A tyrosine on one of the target's helices lies in the middle of this binding site, with hydrophobic residues to one side and a lysine and two acidic residues to the other. The target is a RelE/ParE family toxin from a type II toxin-antitoxin system, and the binder is a nanobody.

Target sequence: MKVSIHAGQRFLERVIATRNYTCFDVNTAIAYLEKVLEDVVPTSRTAQFALPGFENYKVVYRDNNVITIIPKGDKHV

Starting nanobody: QVQLQESGGGLVQPGGSLRLSCAASGSVSSIKASGWYRQAPGKQREPVAISTDDDNTLYAEPVKGRFTISRDNAQNKVYLQMNSLKPEDTAVYYCWLHLSGRGRQSWGQGTQVTVSS

The predicted pose of the binder on its target:
Amino acid sequence: MKVSIHAGQRFLERVIATRNYTCFDVNTAIAYLEKVLEDVVPTSRTAQFALPGFENYKVVYRDNNVITIIPKGDKHV
Amino acid sequence: QVQLQESGGGLVQPGGSLRLSCAASGSVSSIKASGWYRQAPGKQREPVAISTDDDNTLYAEPVKGRFTISRDNAQNKVYLQMNSLKPEDTAVYYCWLHLSGRGRQSWGQGTQVTVSS
Repeated sequence: MKVSIHAGQRFLERVIATRNYTCFDVNTAIAYLEKVLEDVVPTSRTAQFALPGFENYKVVYRDNNVITIIPKGDKHV
Repeated sequence: QVQLQESGGGLVQPGGSLRLSCAASGSVSSIKASGWYRQAPGKQREPVAISTDDDNTLYAEPVKGRFTISRDNAQNKVYLQMNSLKPEDTAVYYCWLHLSGRGRQSWGQGTQVTVSS
């Protein structure tokens, strides 16, 4: 699945907890997320599932794309 | 089945350095990603550093410029070099690995780092 720029940014901001990141850091976050999610096969067009290795966060997935990363228990609107 | 063992923790004075090691054993496949977390007393576990198998790295803001993650693929080890240590770095440090193959992720048992004068 493909990881959006937005999801890479949310990973940096929420999971790594850094505000001082570059576009290179965003590319690294995308590459990391694509590697750890490569074996995940969602069964529907939309899904939310735990971020591997980061149990307090969920991946928001739609149509082969990772849309964002949200804290566990948060609502996606 | 993979087992992780952290080592290299201990008591160190502020401004000092430690090098943590994470050794993987068992049915170790290739490491696709790795990371270090820490948990201080009364706090939630927080990420410290991650790396990918093509050597891209990310660091949490409090440790940028002071900590360096690295790995030795031939020995299935991941390292965290910690320089300019501060009392705020006191925590149990955990490694984790994401291995090739279906759903293979592993956590270590943790190693204590204490920074105190």

None of these binders has been made or assayed, so every structure and outcome is computed. Numbering runs sequentially along each chain rather than following an antibody scheme. Swapped residues are always the binder's, and the residues they touch are the target's. Each variant is compared with the baseline, the best design up to that point.

## Variant 1

Q: Ala33 in CDR1 packs on the target's Tyr32, and Asn56 in CDR2 on Thr28. What does Ala33→Trp/Asn56→Ser do?

A: The pair is predicted to be very damaging, and no reliable pose emerges. Tryptophan may not fit where alanine sat, though the serine could share the blame.

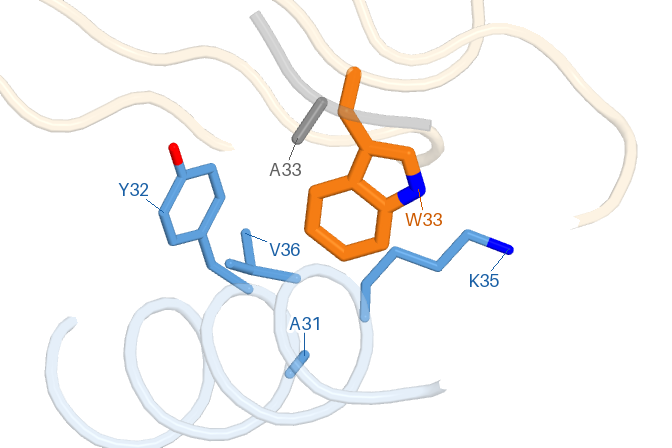
Ala33→Trp near the target's Ala31, Tyr32, Lys35 and Val36, with the old side chain gray, the new one orange and target residues blue. In every panel, a dashed line is a polar contact in that particular model; a bond that most other predictions lack is treated as absent in the text.

## Variant 2

Q: Thr52 in CDR2 lies against Tyr32 and Lys35, and Asn56 against Thr28. How does Thr52→Trp/Asn56→Ala fare?

A: It scores far below the baseline and cannot be placed with confidence. Crowding against the helix is plausible, but neither swap is isolated.

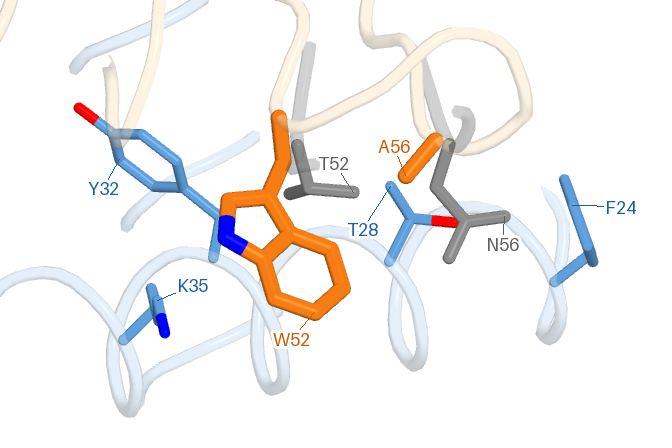
Thr52→Trp/Asn56→Ala with the target's Phe24, Thr28, Tyr32 and Lys35.

## Variant 3

Q: What about Thr52→Tyr/Arg102→Asn? Thr52 touches Tyr32 and Lys35, while Arg102 in CDR3 only grazes Asp39.

A: This variant is predicted to bind worse. Tyr52 packs on Ala31 and Tyr32, and Asn102 stays marginal. The binder's Asp53 loses its salt bridge to Lys35, suggesting that the ring displaces its neighbours.

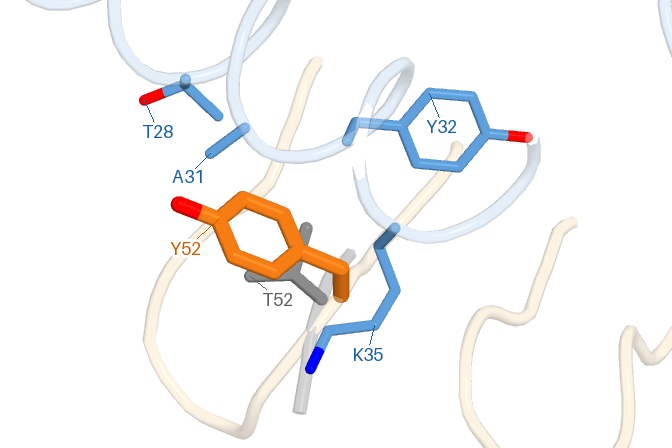
Thr52→Tyr with the target's Thr28, Ala31, Tyr32 and Lys35.

## Variant 4

Q: Trp96 in CDR3 packs on Tyr32 and Val36. What follows from Trp96→Met?

A: The swap is predicted to improve binding and enters the baseline. Met96 hardly reaches Tyr32, so the contacts do not explain the gain.

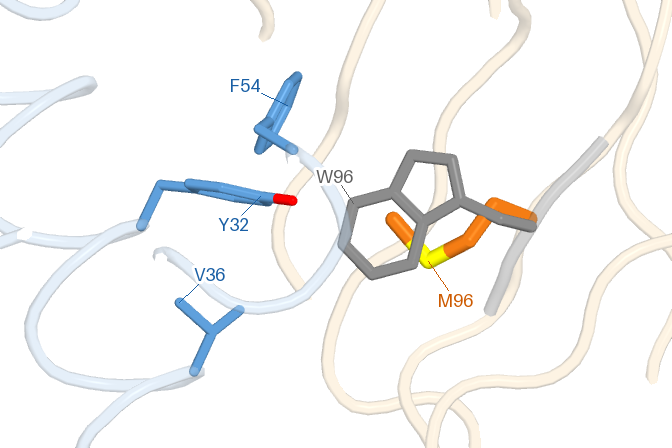
Trp96→Met with the target's Tyr32, Val36 and Phe54.

## Variant 5

Q: His98 in CDR3 rests on Val36. What does His98→Arg change?

A: It is predicted to be tolerated, scoring about level, and is not kept. Arg98 forms salt bridges with Glu38 and Asp39 and a hydrogen bond to the Lys35 backbone. Contacts lost elsewhere, including the binder's Thr52 on Lys35, may offset these.

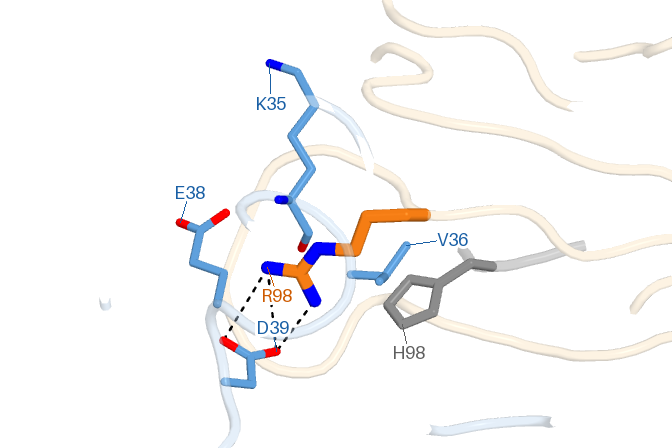
His98→Arg with the target's Lys35, Val36, Glu38 and Asp39.

## Variant 6

Q: Asp54 in CDR2 has no lasting target contact, and His98 rests on Val36. How does Asp54→Glu/His98→Arg compare?

A: It is more likely to bind, by the model, and both swaps are carried forward. Arg98 now hydrogen bonds to the Val36 backbone and packs on Val36 and Pro52, while the binder's Tyr37 bonds to the Gly53 backbone. Arginine alone made no difference, so Glu54 appears to help, perhaps indirectly, since it only brushes Lys35.

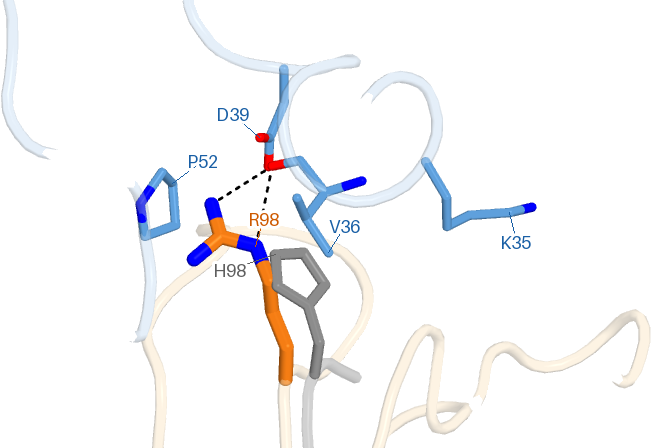
His98→Arg with the target's Lys35, Val36, Asp39 and Pro52.

## Variant 7

Q: Ile50 in CDR2 sits among Phe11, Ile16, Tyr32 and Phe54, and Met96 grazes Tyr32. What comes of Ile50→Leu/Met96→Trp?

A: The pair is predicted to be advantageous and becomes the baseline. Leu50 keeps Tyr32 and Phe54, and the binder's Leu58 gains Tyr32. The restored Trp96 lies on Pro52 and Gly53, different partners from before, so its value may depend on its surroundings. The credit cannot be divided.

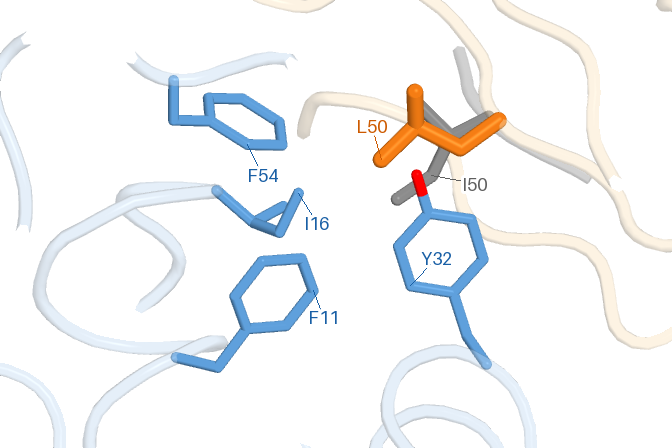
Ile50→Leu with the target's Phe11, Ile16, Tyr32 and Phe54.

## Variant 8

Q: Asp53 in CDR2 forms a salt bridge with Lys35, and Trp96 covers Pro52 and Gly53. What is the effect of Asp53→Ala/Trp96→Tyr?

A: Together they are predicted to impair binding. Ala53 makes no stable contact, and Tyr96 hydrogen bonds to the Gly53 backbone but leaves Pro52. Either the lost charge pair or the smaller ring could be responsible.

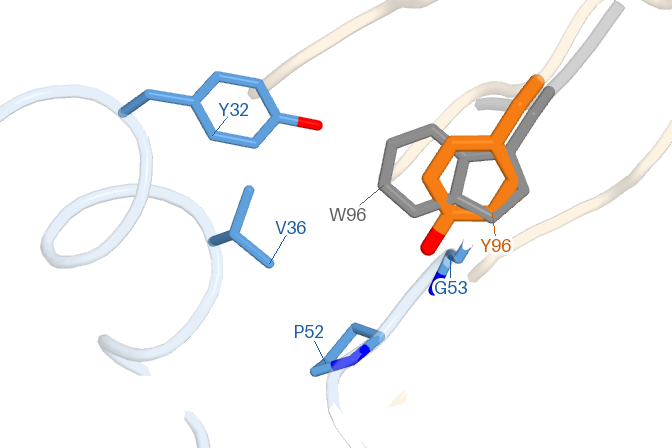
Trp96→Tyr with the target's Tyr32, Val36, Pro52 and Gly53.

## Variant 9

Q: Lys32 in CDR1 forms salt bridges with Glu38 and Asp39 and packs on Lys35. How does Lys32→Thr do?

A: It is predicted to bind much worse. Thr32 scarcely meets Lys35, and several CDR2 contacts loosen. The acidic pair probably needs a long, positively charged partner.

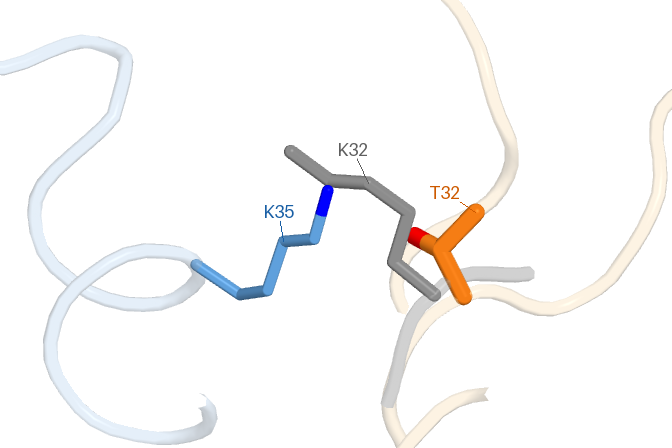
Lys32→Thr beside the target's Lys35, with the old binder laid onto the new pose.

## Variant 10

Q: Gln105 in CDR3 skims Pro52 and Gly53. What happens with Gln105→Asp?

A: Predicted binding is essentially unchanged, and the baseline stays. Asp105 touches the same residues just as lightly, so this position seems to contribute little.

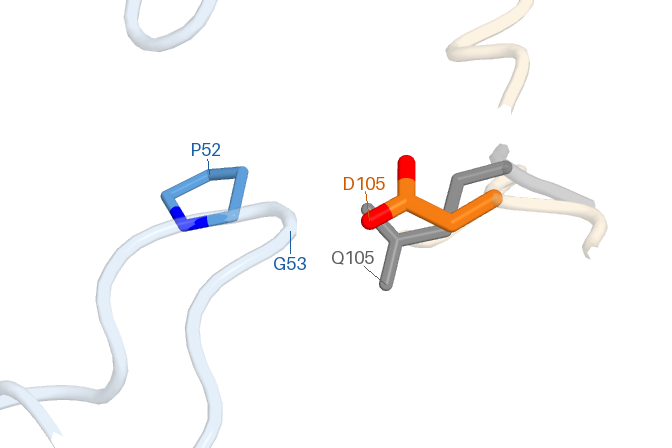
Gln105→Asp with the target's Pro52 and Gly53.

## Variant 11

Q: In CDR3, Gly101 grazes Asp39 and Gly103 hydrogen bonds to it through the backbone. What does Gly101→Tyr/Gly103→Asp do?

A: The variant scores below the baseline. Neither new residue holds a contact. The loop may need glycine's flexibility, and Asp39 may repel the added acid.

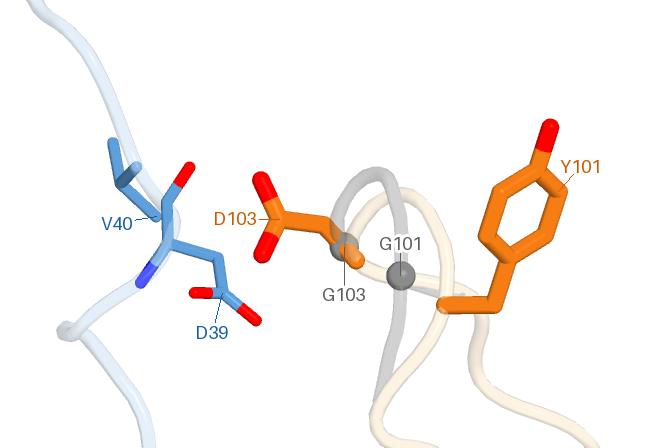
Gly101→Tyr/Gly103→Asp with the target's Asp39 and Val40.

## Variant 12

Q: Leu50 packs on Tyr32 and Phe54, while Arg104 in CDR3 hardly touches Asp39. How does Leu50→Arg/Arg104→Lys fare?

A: It is far less likely to bind, by the model, and yields no dependable pose. Burying a charge in the hydrophobic patch is a likelier cause than the conservative swap at 104.

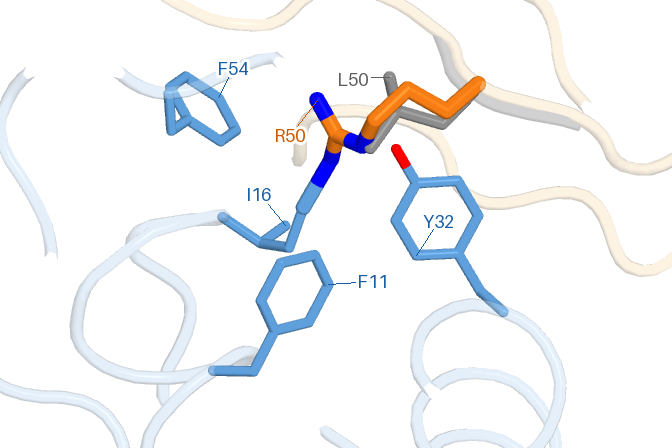
Leu50→Arg with the target's Phe11, Ile16, Tyr32 and Phe54.

## Variant 13

Q: Gly101 lies lightly against Asp39. What does Gly101→Tyr do alone?

A: It is predicted to impair binding. Tyr101 finds no stable partner, perhaps because it reshapes the loop. This swap could therefore account for the result of variant 11, leaving the role of the binder's Asp103 uncertain.

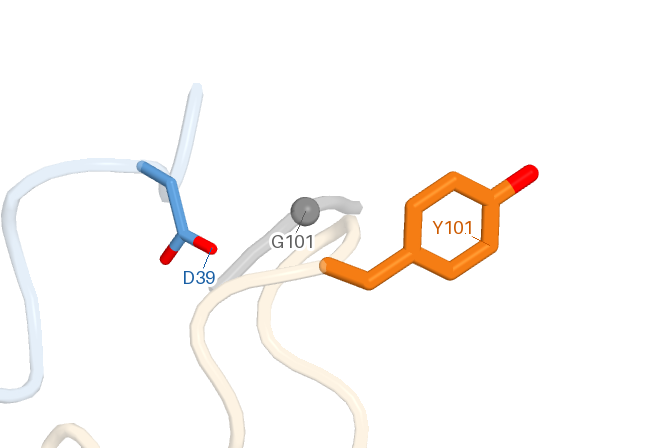
Gly101→Tyr beside the target's Asp39.

## Variant 14

Q: Trp96 packs on Pro52 and Gly53, and the Gly103 backbone bonds to Asp39. What about Trp96→His/Gly103→His?

A: The pair is predicted to be highly damaging. His103 keeps the backbone bond, but His96 leaves the target's loop and only brushes Tyr32. The binder's Tyr37 loses its bond to Gly53, and its Lys32 loses Asp39. The smaller ring may be the cause, though it is not tried alone.

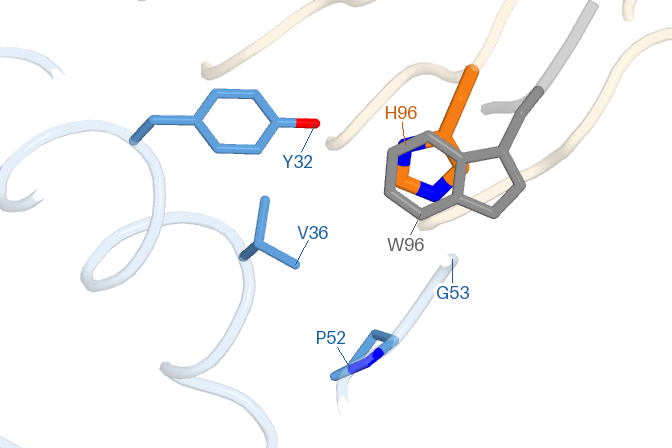
Trp96→His with the target's Tyr32, Val36, Pro52 and Gly53.

## Variant 15

Q: Leu50 contacts Tyr32 and Phe54, and Thr57 in CDR2 skims Thr28. What results from Leu50→Ile/Thr57→Pro?

A: It scores far below the baseline. Ile50 packs on Phe11, Ile16 and Tyr32 but not Phe54, and Pro57 has no lasting contact. Earlier baselines carried isoleucine, so proline distorting the strand is a reasonable but unproven explanation.

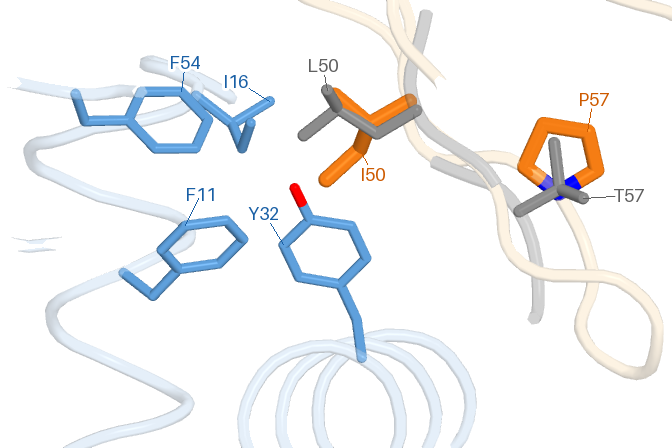
Leu50→Ile/Thr57→Pro with the target's Phe11, Ile16, Tyr32 and Phe54.

## Variant 16

Q: Tyr59 in CDR2 only just reaches Ile16. How does Tyr59→Asn compare?

A: It is predicted to bind worse. Asn59 touches Ile16 just as faintly, so the contacts offer no explanation. The tyrosine may support the nanobody's own structure.

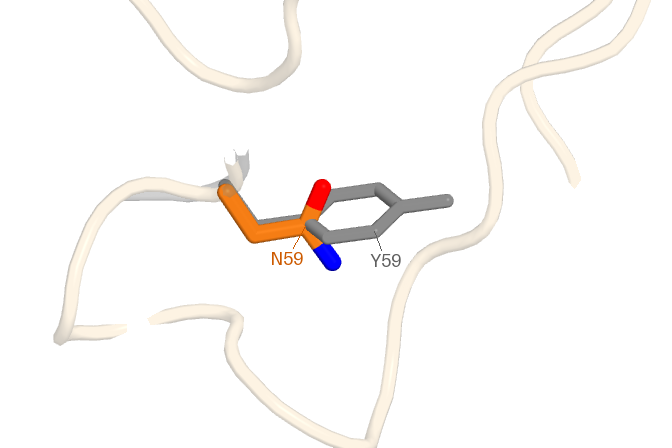
Tyr59→Asn, with no target residue close enough to be drawn.

## Variant 17

Q: Lys32 pairs with Glu38 and Asp39, and Leu58 in CDR2 packs on Phe11, Thr28, Ala29 and Tyr32. What does Lys32→Asn/Leu58→Phe bring?

A: Binding is predicted to be much worse. Phe58 adds contacts with Leu12 and Ile16, and Asn32 hydrogen bonds to Glu38, but both salt bridges at 32 vanish. As in variant 9, the lost charge is a likely cause, and the effect of Phe58 itself remains unknown.

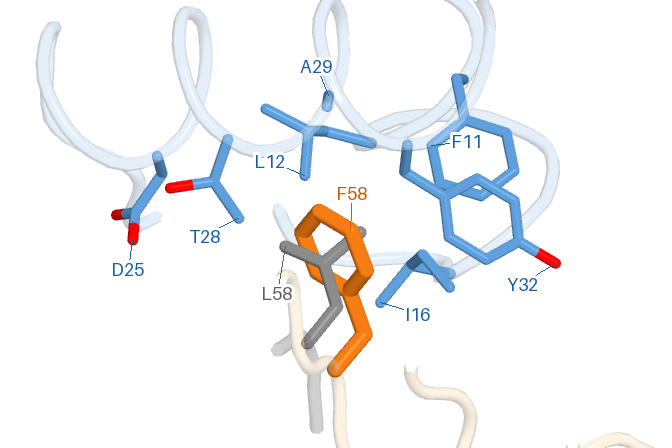
Leu58→Phe with the target's Phe11, Leu12, Ile16, Thr28, Ala29 and Tyr32.

## Variant 18

Q: Arg98 now forms a salt bridge with Asp39, bonds to the Val36 backbone and packs on Val36 and Pro52. What follows from Arg98→Val?

A: The variant is far less likely to bind, by the model. Val98 retains only the packing on Val36, presumably because it lacks both reach and polar groups.

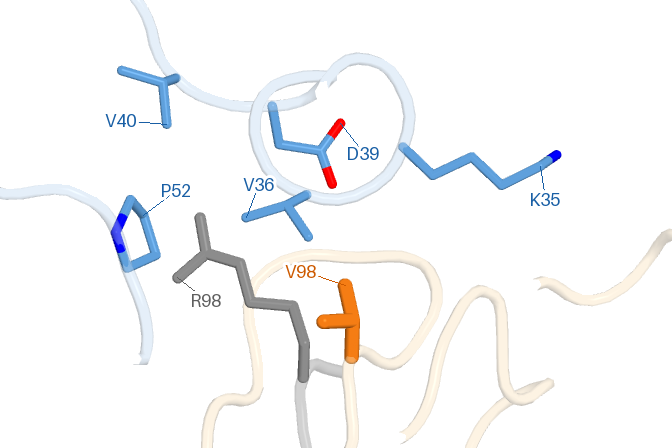
Arg98→Val with the target's Lys35, Val36, Asp39, Val40 and Pro52.

## Variant 19

Q: With Arg98 engaging Val36, Asp39 and Pro52, how does the reversal Arg98→His fare?

A: It is predicted to impair binding severely. His98 touches only Val36. The two residues scored alike in variant 5, so the advantage of arginine seems to depend on the swaps made since.

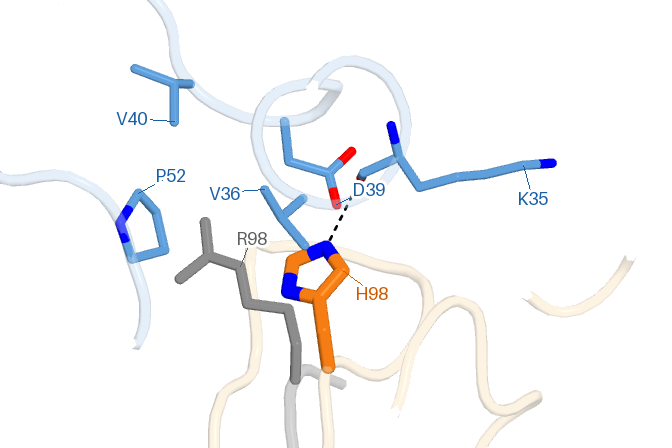
Arg98→His with the target's Lys35, Val36, Asp39, Val40 and Pro52.

## The final design

The best design overall is variant 7, which carries Ile50→Leu/Asp54→Glu/His98→Arg, with Trp96 back as it began. It is predicted to bind far better than the starting nanobody, and its interface is modelled with confidence.

Final sequence: QVQLQESGGGLVQPGGSLRLSCAASGSVSSIKASGWYRQAPGKQREPVALSTDEDNTLYAEPVKGRFTISRDNAQNKVYLQMNSLKPEDTAVYYCWLRLSGRGRQSWGQGTQVTVSS

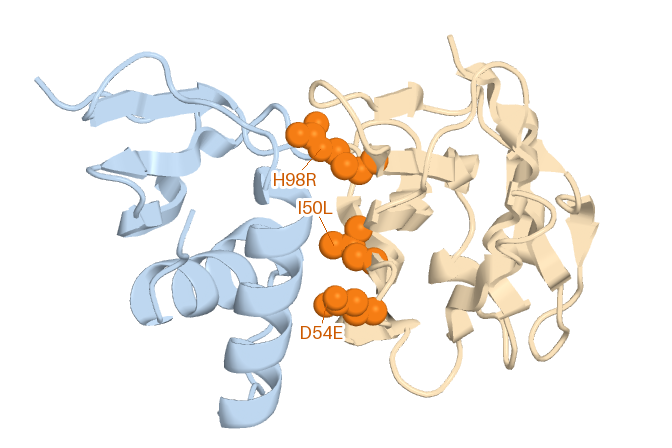
The whole final complex, with the target pale blue, the binder pale orange and the side chains that differ from the start as orange spheres.

## What this target wants

The predictions favor long, positive side chains at binder positions 32 and 98, facing the target's Glu38 and Asp39. Replacing either Lys32 or Arg98 alone is very costly in the final setting. The binder's Asp53 supplies the opposite charge for the target's Lys35, and Glu54 appears to help alongside Arg98.

The hydrophobic patch around the target's Phe11, Tyr32 and Phe54 is served by the binder's Leu50 and Leu58, with Pro47 from the framework. The target's Pro52 and Gly53 take a broad ring, the binder's Trp96, supported by its Tyr37 and Trp107, although methionine at 96 scored higher in the starting setting.

The predictions also favor keeping the binder's Tyr59 and Gly101, despite their scant contacts, while position 105 tolerates an acid. On the weaker evidence of paired swaps, they disfavor bulky rings at binder positions 33 and 52, a charge at 50, proline at 57 and smaller rings at 96.